# A nanobody against a phage tail assembly protein

The target was a phage tail assembly protein from Gammaproteobacteria, or possibly one domain of it.

Target sequence: MSNETTISITLETPVKRGEQIIDTVTLMKPNAGTLRGLSLAAVANAEIDALIKVLPRITAPSLTEQEAAALDLVDMVALAGKVVSFLSPVSAR

Starting nanobody, numbered sequentially along the chain: QVQLVETGGGLVQPGGSLRLSCTASGFTGIIAFMTWYRQAPGKQRELVAVILVSTGSTNYTDSVRGRFTISRDNTKNMVYLQMNSLKPEDTAVYYCNVNGTASWGQGTQVTVSS

Modelled complex:
């Protein structure tokens, strides 16, 4: 079974960027450099402030911090689950 | 493999209260957050509430805010949903979840009718 290094999520509340609509976000598995300046524990525990800071680094299209902070709760929870899964053993996914 | 067991559902009149419980077992990683979802007949499963394990912070979907309370037992992998001021539109099967995984239990039926 291959290791998933990316995963796509369809947002229930699309992000609007002017006239552009972002309705699908691809998450890329972070490495240690991706988390530079962030608390690994805070990201692994799905703390909202940490998620807002890490999402711009691992999303395609890349979300801004302002866009991450404005995500609907349902979408933030879905993204948090995938972030935590990237940091967990395969058996816990 | 994670196993989730939901209990506490039942039949209740509008305005009534129920307390749901969920036990998570078999999890081998860090539990970062726990959630409650619900699914009414013919509808998609929707988020109800979330609690962060490390801080105890909670959040809710708008339709239940002020009426439902998510909580957990600090000493166990258990999560609860206190449901007050129940309405017929709260009728659904309620599911708990750990870390947003694809693992689901059987759920517990909540029926609110006069």
């Amino acid at each position: 079974m291959s290791n998933e290094t990316t995963i796509s999520i369809t947002l229930e509340t699309p992000v609007k960027r002017g006239e552009q609509i972002i309705d699908t976000v691809t998450l890329m598995k972070p490495n240690a450099g991706t988390l530079r300046g962030l608390s690994l524990a805070a990201v692994a525990n799905a703390e909202i402030d940490a998620l807002i800071k890490v999402l711009p680094r691992i999303t395609a299209p890349s979300l801004t911090e302002q866009e991450a902070a404005a995500l609907d709760l349902v979408d933030m929870v879905a993204l948090a689950g995938k972030v935590v899964s990237f940091l967990s053993p395969v058996s816990a996914r | 493999q994670v196993q989730l067991v939901e209990t506490g559902g039942g039949l209740v009149q509008p305005g009534g209260s129920l307390r749901l419980s969920c036990t998570a077992s078999g999890f081998t990683g860090i539990i970062a957050f726990m959630t409650w979802y619900r699914q009414a007949p013919g509808k998609q499963r929707e988020l109800v509430a979330v609690i962060l394990v490390s801080t105890g912070s909670t959040n809710y979907t708008d339709s239940v805010r002020g009426r439902f309370t998510i909580s957990r037992d600090n000493t166990k992998n258990m999560v609860y949903l206190q449901m007050n001021s129940l309405k017929p539109e709260d009728t659904a099967v309620y599911y708990c979840n750990v870390n947003g995984t694809a693992s689901w239990g059987q759920g517990t039926q909540v029926t609110v009718s006069s």

Every structure and outcome here came from computer prediction, and none was measured at the bench.

## CDR2 and its neighboring loops

The first mutant combined S57R in the binder's CDR2 with T101D in CDR3, and computed binding went down. The comparison was with the reference, meaning the best design so far, here the starting nanobody. Neither molecule could be placed reliably on the target, so no contacts explained the difference, and both substitutions were dropped.

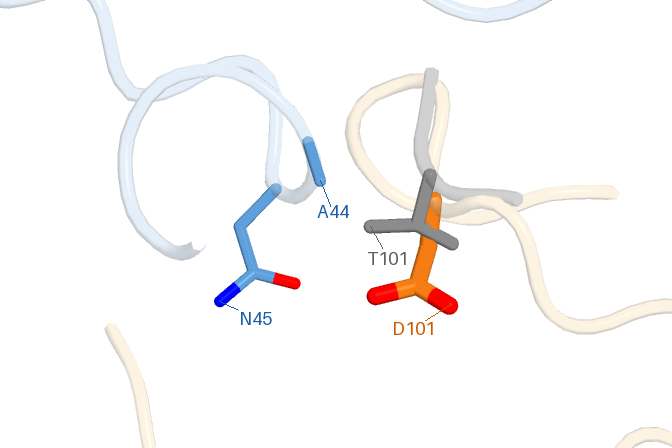
T101D near target Ala44 and Asn45, with the old binder laid onto the new pose; in close-ups the old side chain is gray, the new one orange and target residues blue. Only one of the repeated predictions is pictured each time, with dashes for its possible hydrogen bonds; only those that persist from model to model count as bonds in the text.

With I30L in CDR1 and T58A in CDR2, predicted affinity was far higher. A well-defined complex emerged, in which binder Leu30 rested against target Ala44, while binder Ala58 had no consistent partner. Leucine branches farther from the backbone than isoleucine and may have fitted better beside the small alanine, but neither substitution was tested alone. This mutant became the reference.

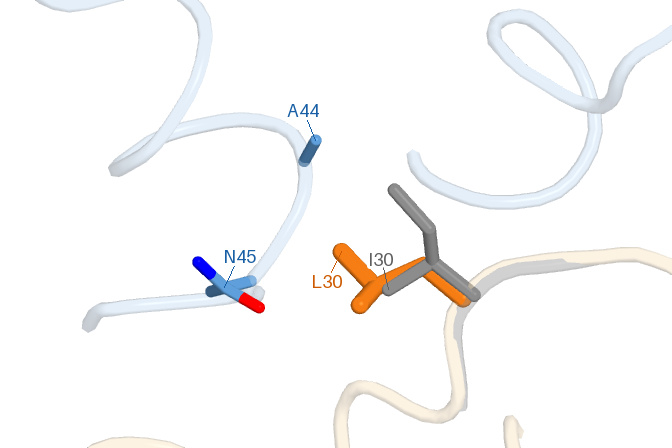
I30L with target Ala44 and Asn45.

T55L, in CDR2, sent computed binding sharply down. Binder Thr55 had only grazed target Glu47, yet with leucine there the complex could no longer be modelled with confidence. A larger, purely hydrophobic side chain may have been ill suited to a spot beside a carboxylate, which prefers water or polar partners. Threonine was kept.

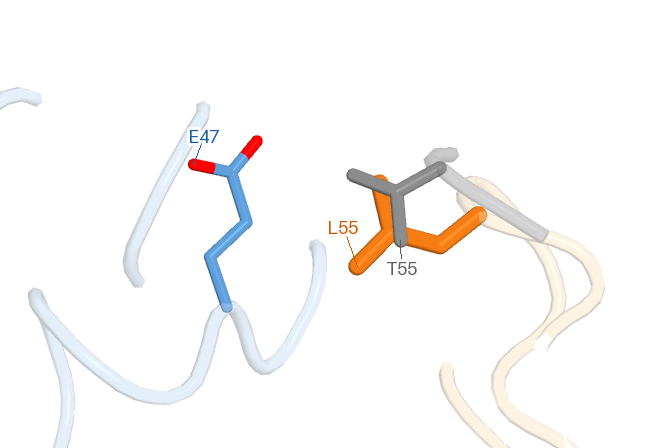
T55L with target Glu47.

## CDR1 and the surface from target Ala44 to Val84

Predicted affinity was much lower for the mutant carrying A32S and F33M, and its position on the target became uncertain. In the reference, binder Ala32 lay against target Asn45 and Val84, and binder Phe33 covered target Ala46, Val77, Ala80 and Gly81. Such small, nonpolar residues leave room for a flat ring to approach closely. Flexible methionine may have filled that space poorly, or the serine hydroxyl may have been unwelcome beside valine. The reference stood.

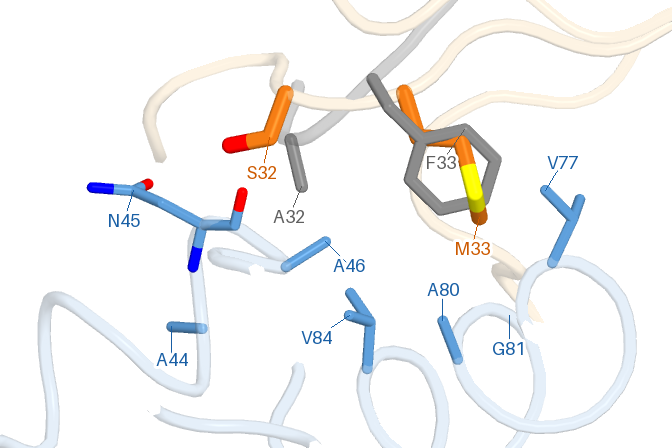
F33M and A32S with target Ala44, Asn45, Ala46, Val77, Ala80, Gly81 and Val84.

When G29S was paired with L30G in CDR1, computed binding went down, although the complex remained well defined. Binder Gly29 had made no lasting contact, whereas Ser29 brushed target Ser88, Pro89 and Ala92. Meanwhile, binder Gly30 lost leucine's contact with target Ala44. Those glancing touches probably did not repay the loss of hydrophobic packing, and the pair was set aside.

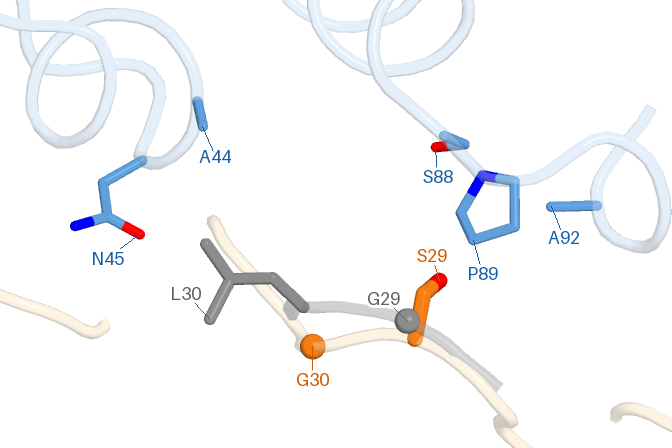
L30G and G29S with target Ala44, Asn45, Ser88, Pro89 and Ala92.

Combining G29S with F33L brought a large fall in predicted affinity. No dependable binding arrangement remained. Leucine is hydrophobic but lacks the flat face that binder Phe33 had presented to the target's patch around Val77. Because the serine arrived with it, however, the fall could not be assigned to leucine. Neither was retained.

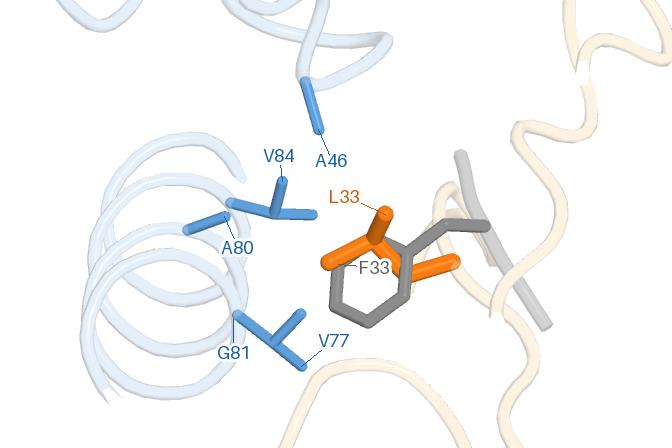
F33L with target Ala46, Val77, Ala80, Gly81 and Val84.

The mutant with L30W and A32G had far lower predicted affinity, and its docking was unresolved. Tryptophan put a bulky double ring where binder Leu30 had met target Ala44, while glycine removed the methyl group with which binder Ala32 had met target Asn45 and Val84. Crowding at one site or a gap at the other could have been responsible. The reference was unchanged.

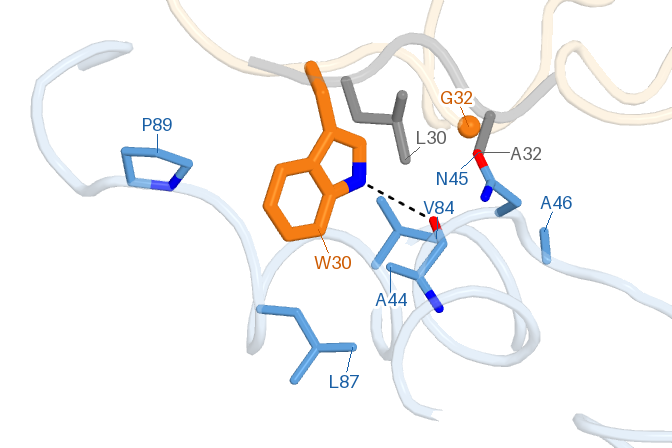
L30W and A32G with target Ala44, Asn45, Ala46, Val84, Leu87 and Pro89.

Computed binding also dropped steeply with A32S in CDR1 and L52E in CDR2. Binder Leu52 had leaned on target Ala46, close to the ring of binder Phe33, but the mutant had no trustworthy placement. Glutamate would bring a negative charge to a nonpolar contact, near the target's own Glu47. That was a plausible cost, though serine at binder position 32 could have contributed. Both were discarded.

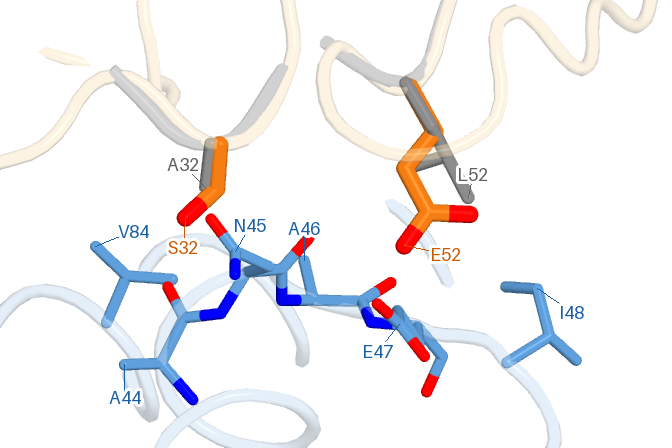
A32S and L52E, laid onto the earlier design's pose, with target Ala44, Asn45, Ala46, Glu47, Ile48 and Val84.

G29S by itself made predicted affinity much lower and left the complex poorly defined. Since binder Gly29 had no regular target partner, lost contacts offered no explanation. Glycine allows backbone angles that other residues resist, so CDR1 may have needed that freedom, which the neighboring glycine in the G29S and L30G mutant could have partly restored. The result also meant that the earlier G29S and F33L mutant said little about leucine. Gly29 stayed.

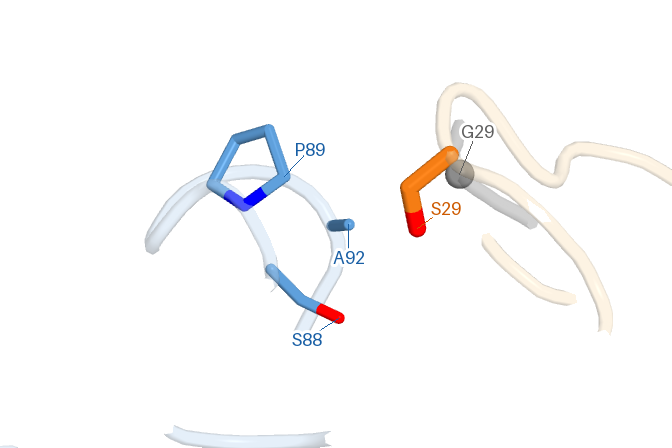
G29S with target Ser88, Pro89 and Ala92.

## CDR2 and the stretch from target Asn45 to Glu47

With V53P and S54R in CDR2, computed binding went far down, and the binder no longer settled convincingly on the target. Binder Val53 had lacked a steady contact, but binder Ser54 had sat against target Asn45 and hydrogen-bonded to target Glu47. Arginine can pair with glutamate, yet it may have been too long for this close approach, or proline may have bent the loop. The pair was not kept.

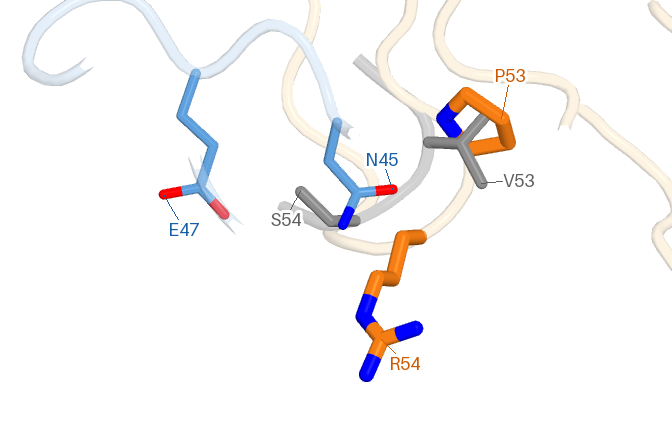
S54R and V53P with target Asn45 and Glu47.

F33S together with L52N gave a much lower predicted affinity. Both binder residues had shared target Ala46, with Phe33 also reaching target Val77, Ala80 and Gly81. Replacing them with smaller, polar side chains presumably stripped away much of the hydrophobic center of the interface, and no reliable complex was found. The reference remained in place.

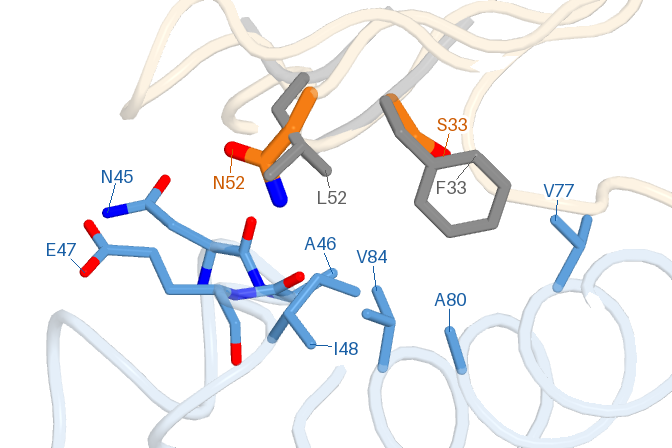
F33S and L52N, laid onto the earlier design's pose, with target Asn45, Ala46, Glu47, Ile48, Val77, Ala80 and Val84.

## CDR3 and the target helix bearing Val77

G100D, in CDR3, raised computed binding. Binder Gly100 had made no persistent contact, whereas Asp100 lay against target Val77; at the same time, binder Asn99 lost its contact with target Val84. Aspartate is not an obvious partner for valine, so the gain may have come from its methylene group adding packing, or from a shift in the loop. The contacts gave no evidence of a salt bridge. This mutant became the reference.

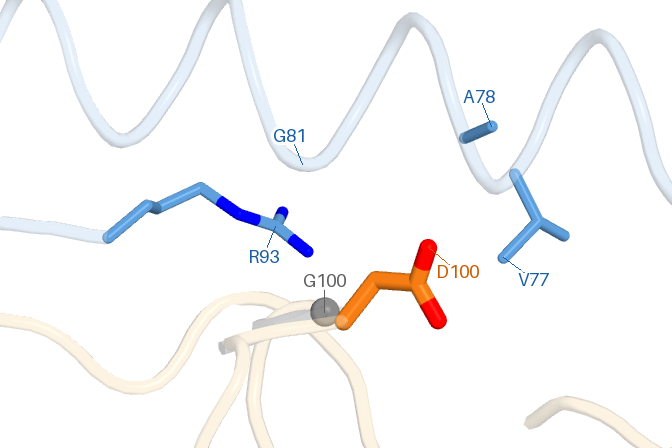
G100D with target Val77, Ala78, Gly81 and Arg93.

## CDR2 and CDR1 around target Ala46

Predicted affinity was higher with V53I and T55S in CDR2. Binder position 53 had no stable target contact before or after, Ser55 gave up threonine's faint touch on target Glu47, and binder Ser54 lost its hydrogen bond to that glutamate. The contacts therefore did not explain the gain, though they suggested that the hydrogen bond was dispensable. Both substitutions were carried into the new reference.

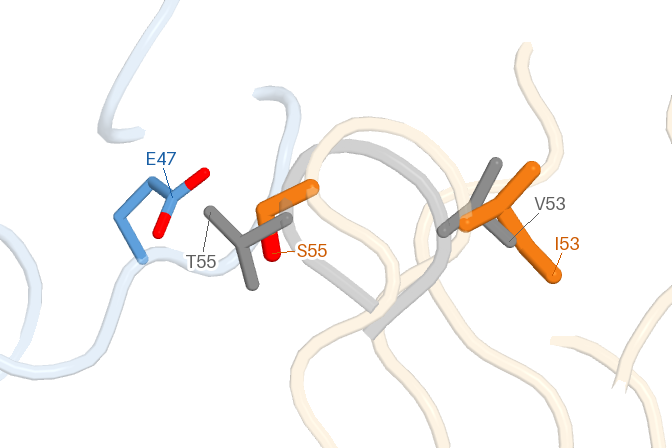
T55S and V53I with target Glu47.

For F33H in CDR1 with N59L in CDR2, computed binding fell a long way, leaving the binder's placement in doubt. Histidine kept a ring at binder position 33, but a smaller, more polar one that probably suited the target's alanines and valine less well. Binder Asn59 had rested on target Leu73, and although leucine seemed a reasonable partner there, its separate effect was unknown. Neither substitution was adopted.

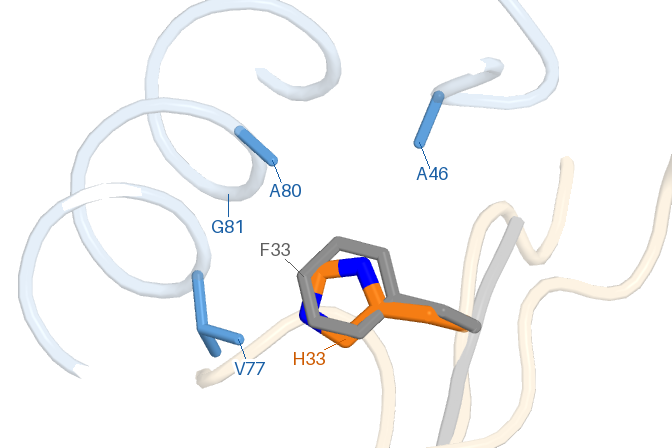
F33H, laid onto the earlier design's pose, with target Ala46, Val77, Ala80 and Gly81.

L52F and S55D, both in CDR2, lowered predicted affinity. The complex held: binder Phe52 kept leucine's contact with target Ala46 and added target Ile48, and binder Leu30 gained a contact with target Asn45. Binder position 55 had no regular partner as either serine or aspartate. The ring may have fitted awkwardly, or aspartate may have been repelled by nearby target Glu47. Extra contacts were no guarantee of a better prediction, and the reference was retained.

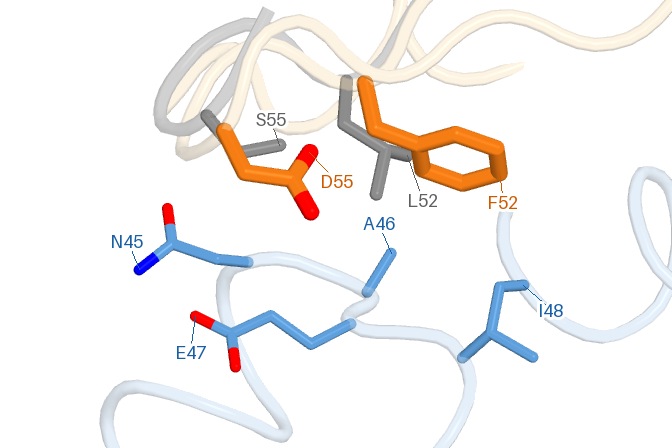
L52F and S55D with target Asn45, Ala46, Glu47 and Ile48.

With F33W alone, computed binding went down sharply and no credible complex formed. Tryptophan is aromatic like binder Phe33, but larger and with a polar NH, and it probably could not lie in the same way across target Ala46, Val77, Ala80 and Gly81. Alongside the earlier mutants, this suggested a site selective for shape as well as hydrophobicity. Phenylalanine was kept.

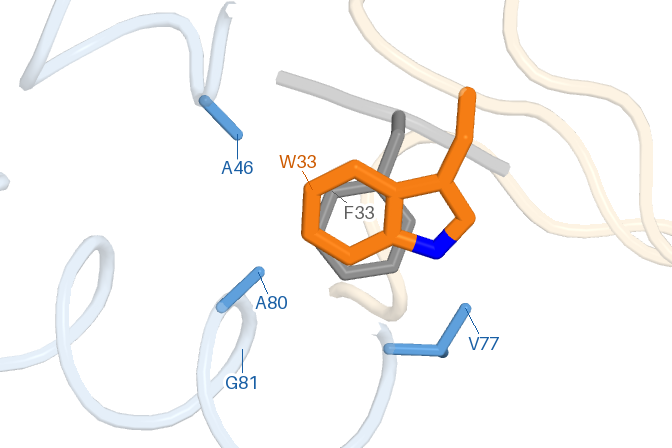
F33W with target Ala46, Val77, Ala80 and Gly81.

The CDR1 pair L30F and A32F left predicted affinity far lower, with no clear way of docking. Binder Leu30 had met target Ala44, and binder Ala32 had fitted against target Asn45 and Val84. A ring in place of alanine's methyl group seemed especially likely to crowd the interface, although either substitution could have been responsible. Both were dropped.

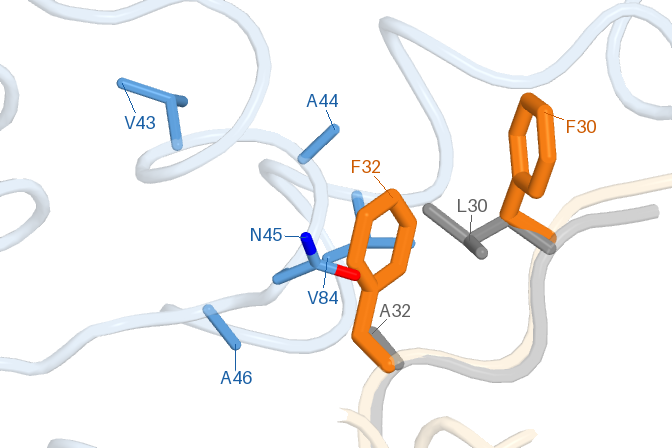
A32F and L30F, laid onto the earlier design's pose, with target Val43, Ala44, Asn45, Ala46 and Val84.

## What the target wants from a binder

The best design carried I30L, V53I, T55S, T58A and G100D. Its predicted affinity was far higher than that of the starting nanobody, and its interface was modelled with confidence.

Final sequence: QVQLVETGGGLVQPGGSLRLSCTASGFTGLIAFMTWYRQAPGKQRELVAVILISSGSANYTDSVRGRFTISRDNTKNMVYLQMNSLKPEDTAVYYCNVNDTASWGQGTQVTVSS

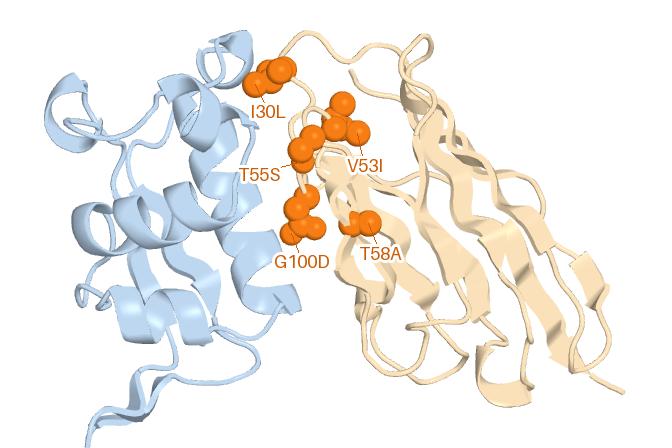
The whole final complex, with the target pale blue, the binder pale orange and side chains that differ from the start as orange spheres.

The predictions favored closely fitted, mostly nonpolar side chains. At the center, binder Phe33 spanned target Ala46, Val77, Ala80 and Gly81. Around it, they favored leucine at binder position 30 against target Ala44, a small alanine at 32 against target Asn45 and Val84, and leucine at 52 against target Ala46, though these preferences came from paired substitutions.

At the edges, binder Ser54 met target Asn45, and binder Asp100 was preferred to glycine beside target Val77. Binder Leu47, in the framework, touched target Leu73 and Val74; binder Val50 touched target Leu73 and Val77; and binder Asn59 touched target Leu73. Binder Leu47 and Val50 were never varied.

The predictions also favored glycine at binder position 29 and a small, neutral, polar residue at 55. The clearest things to avoid were G29S, F33W and T55L, each very costly alone. With less certainty, the predictions argued against other replacements of binder Phe33, large rings at binder positions 30 and 32, and polar residues at 52 or acidic ones near target Glu47.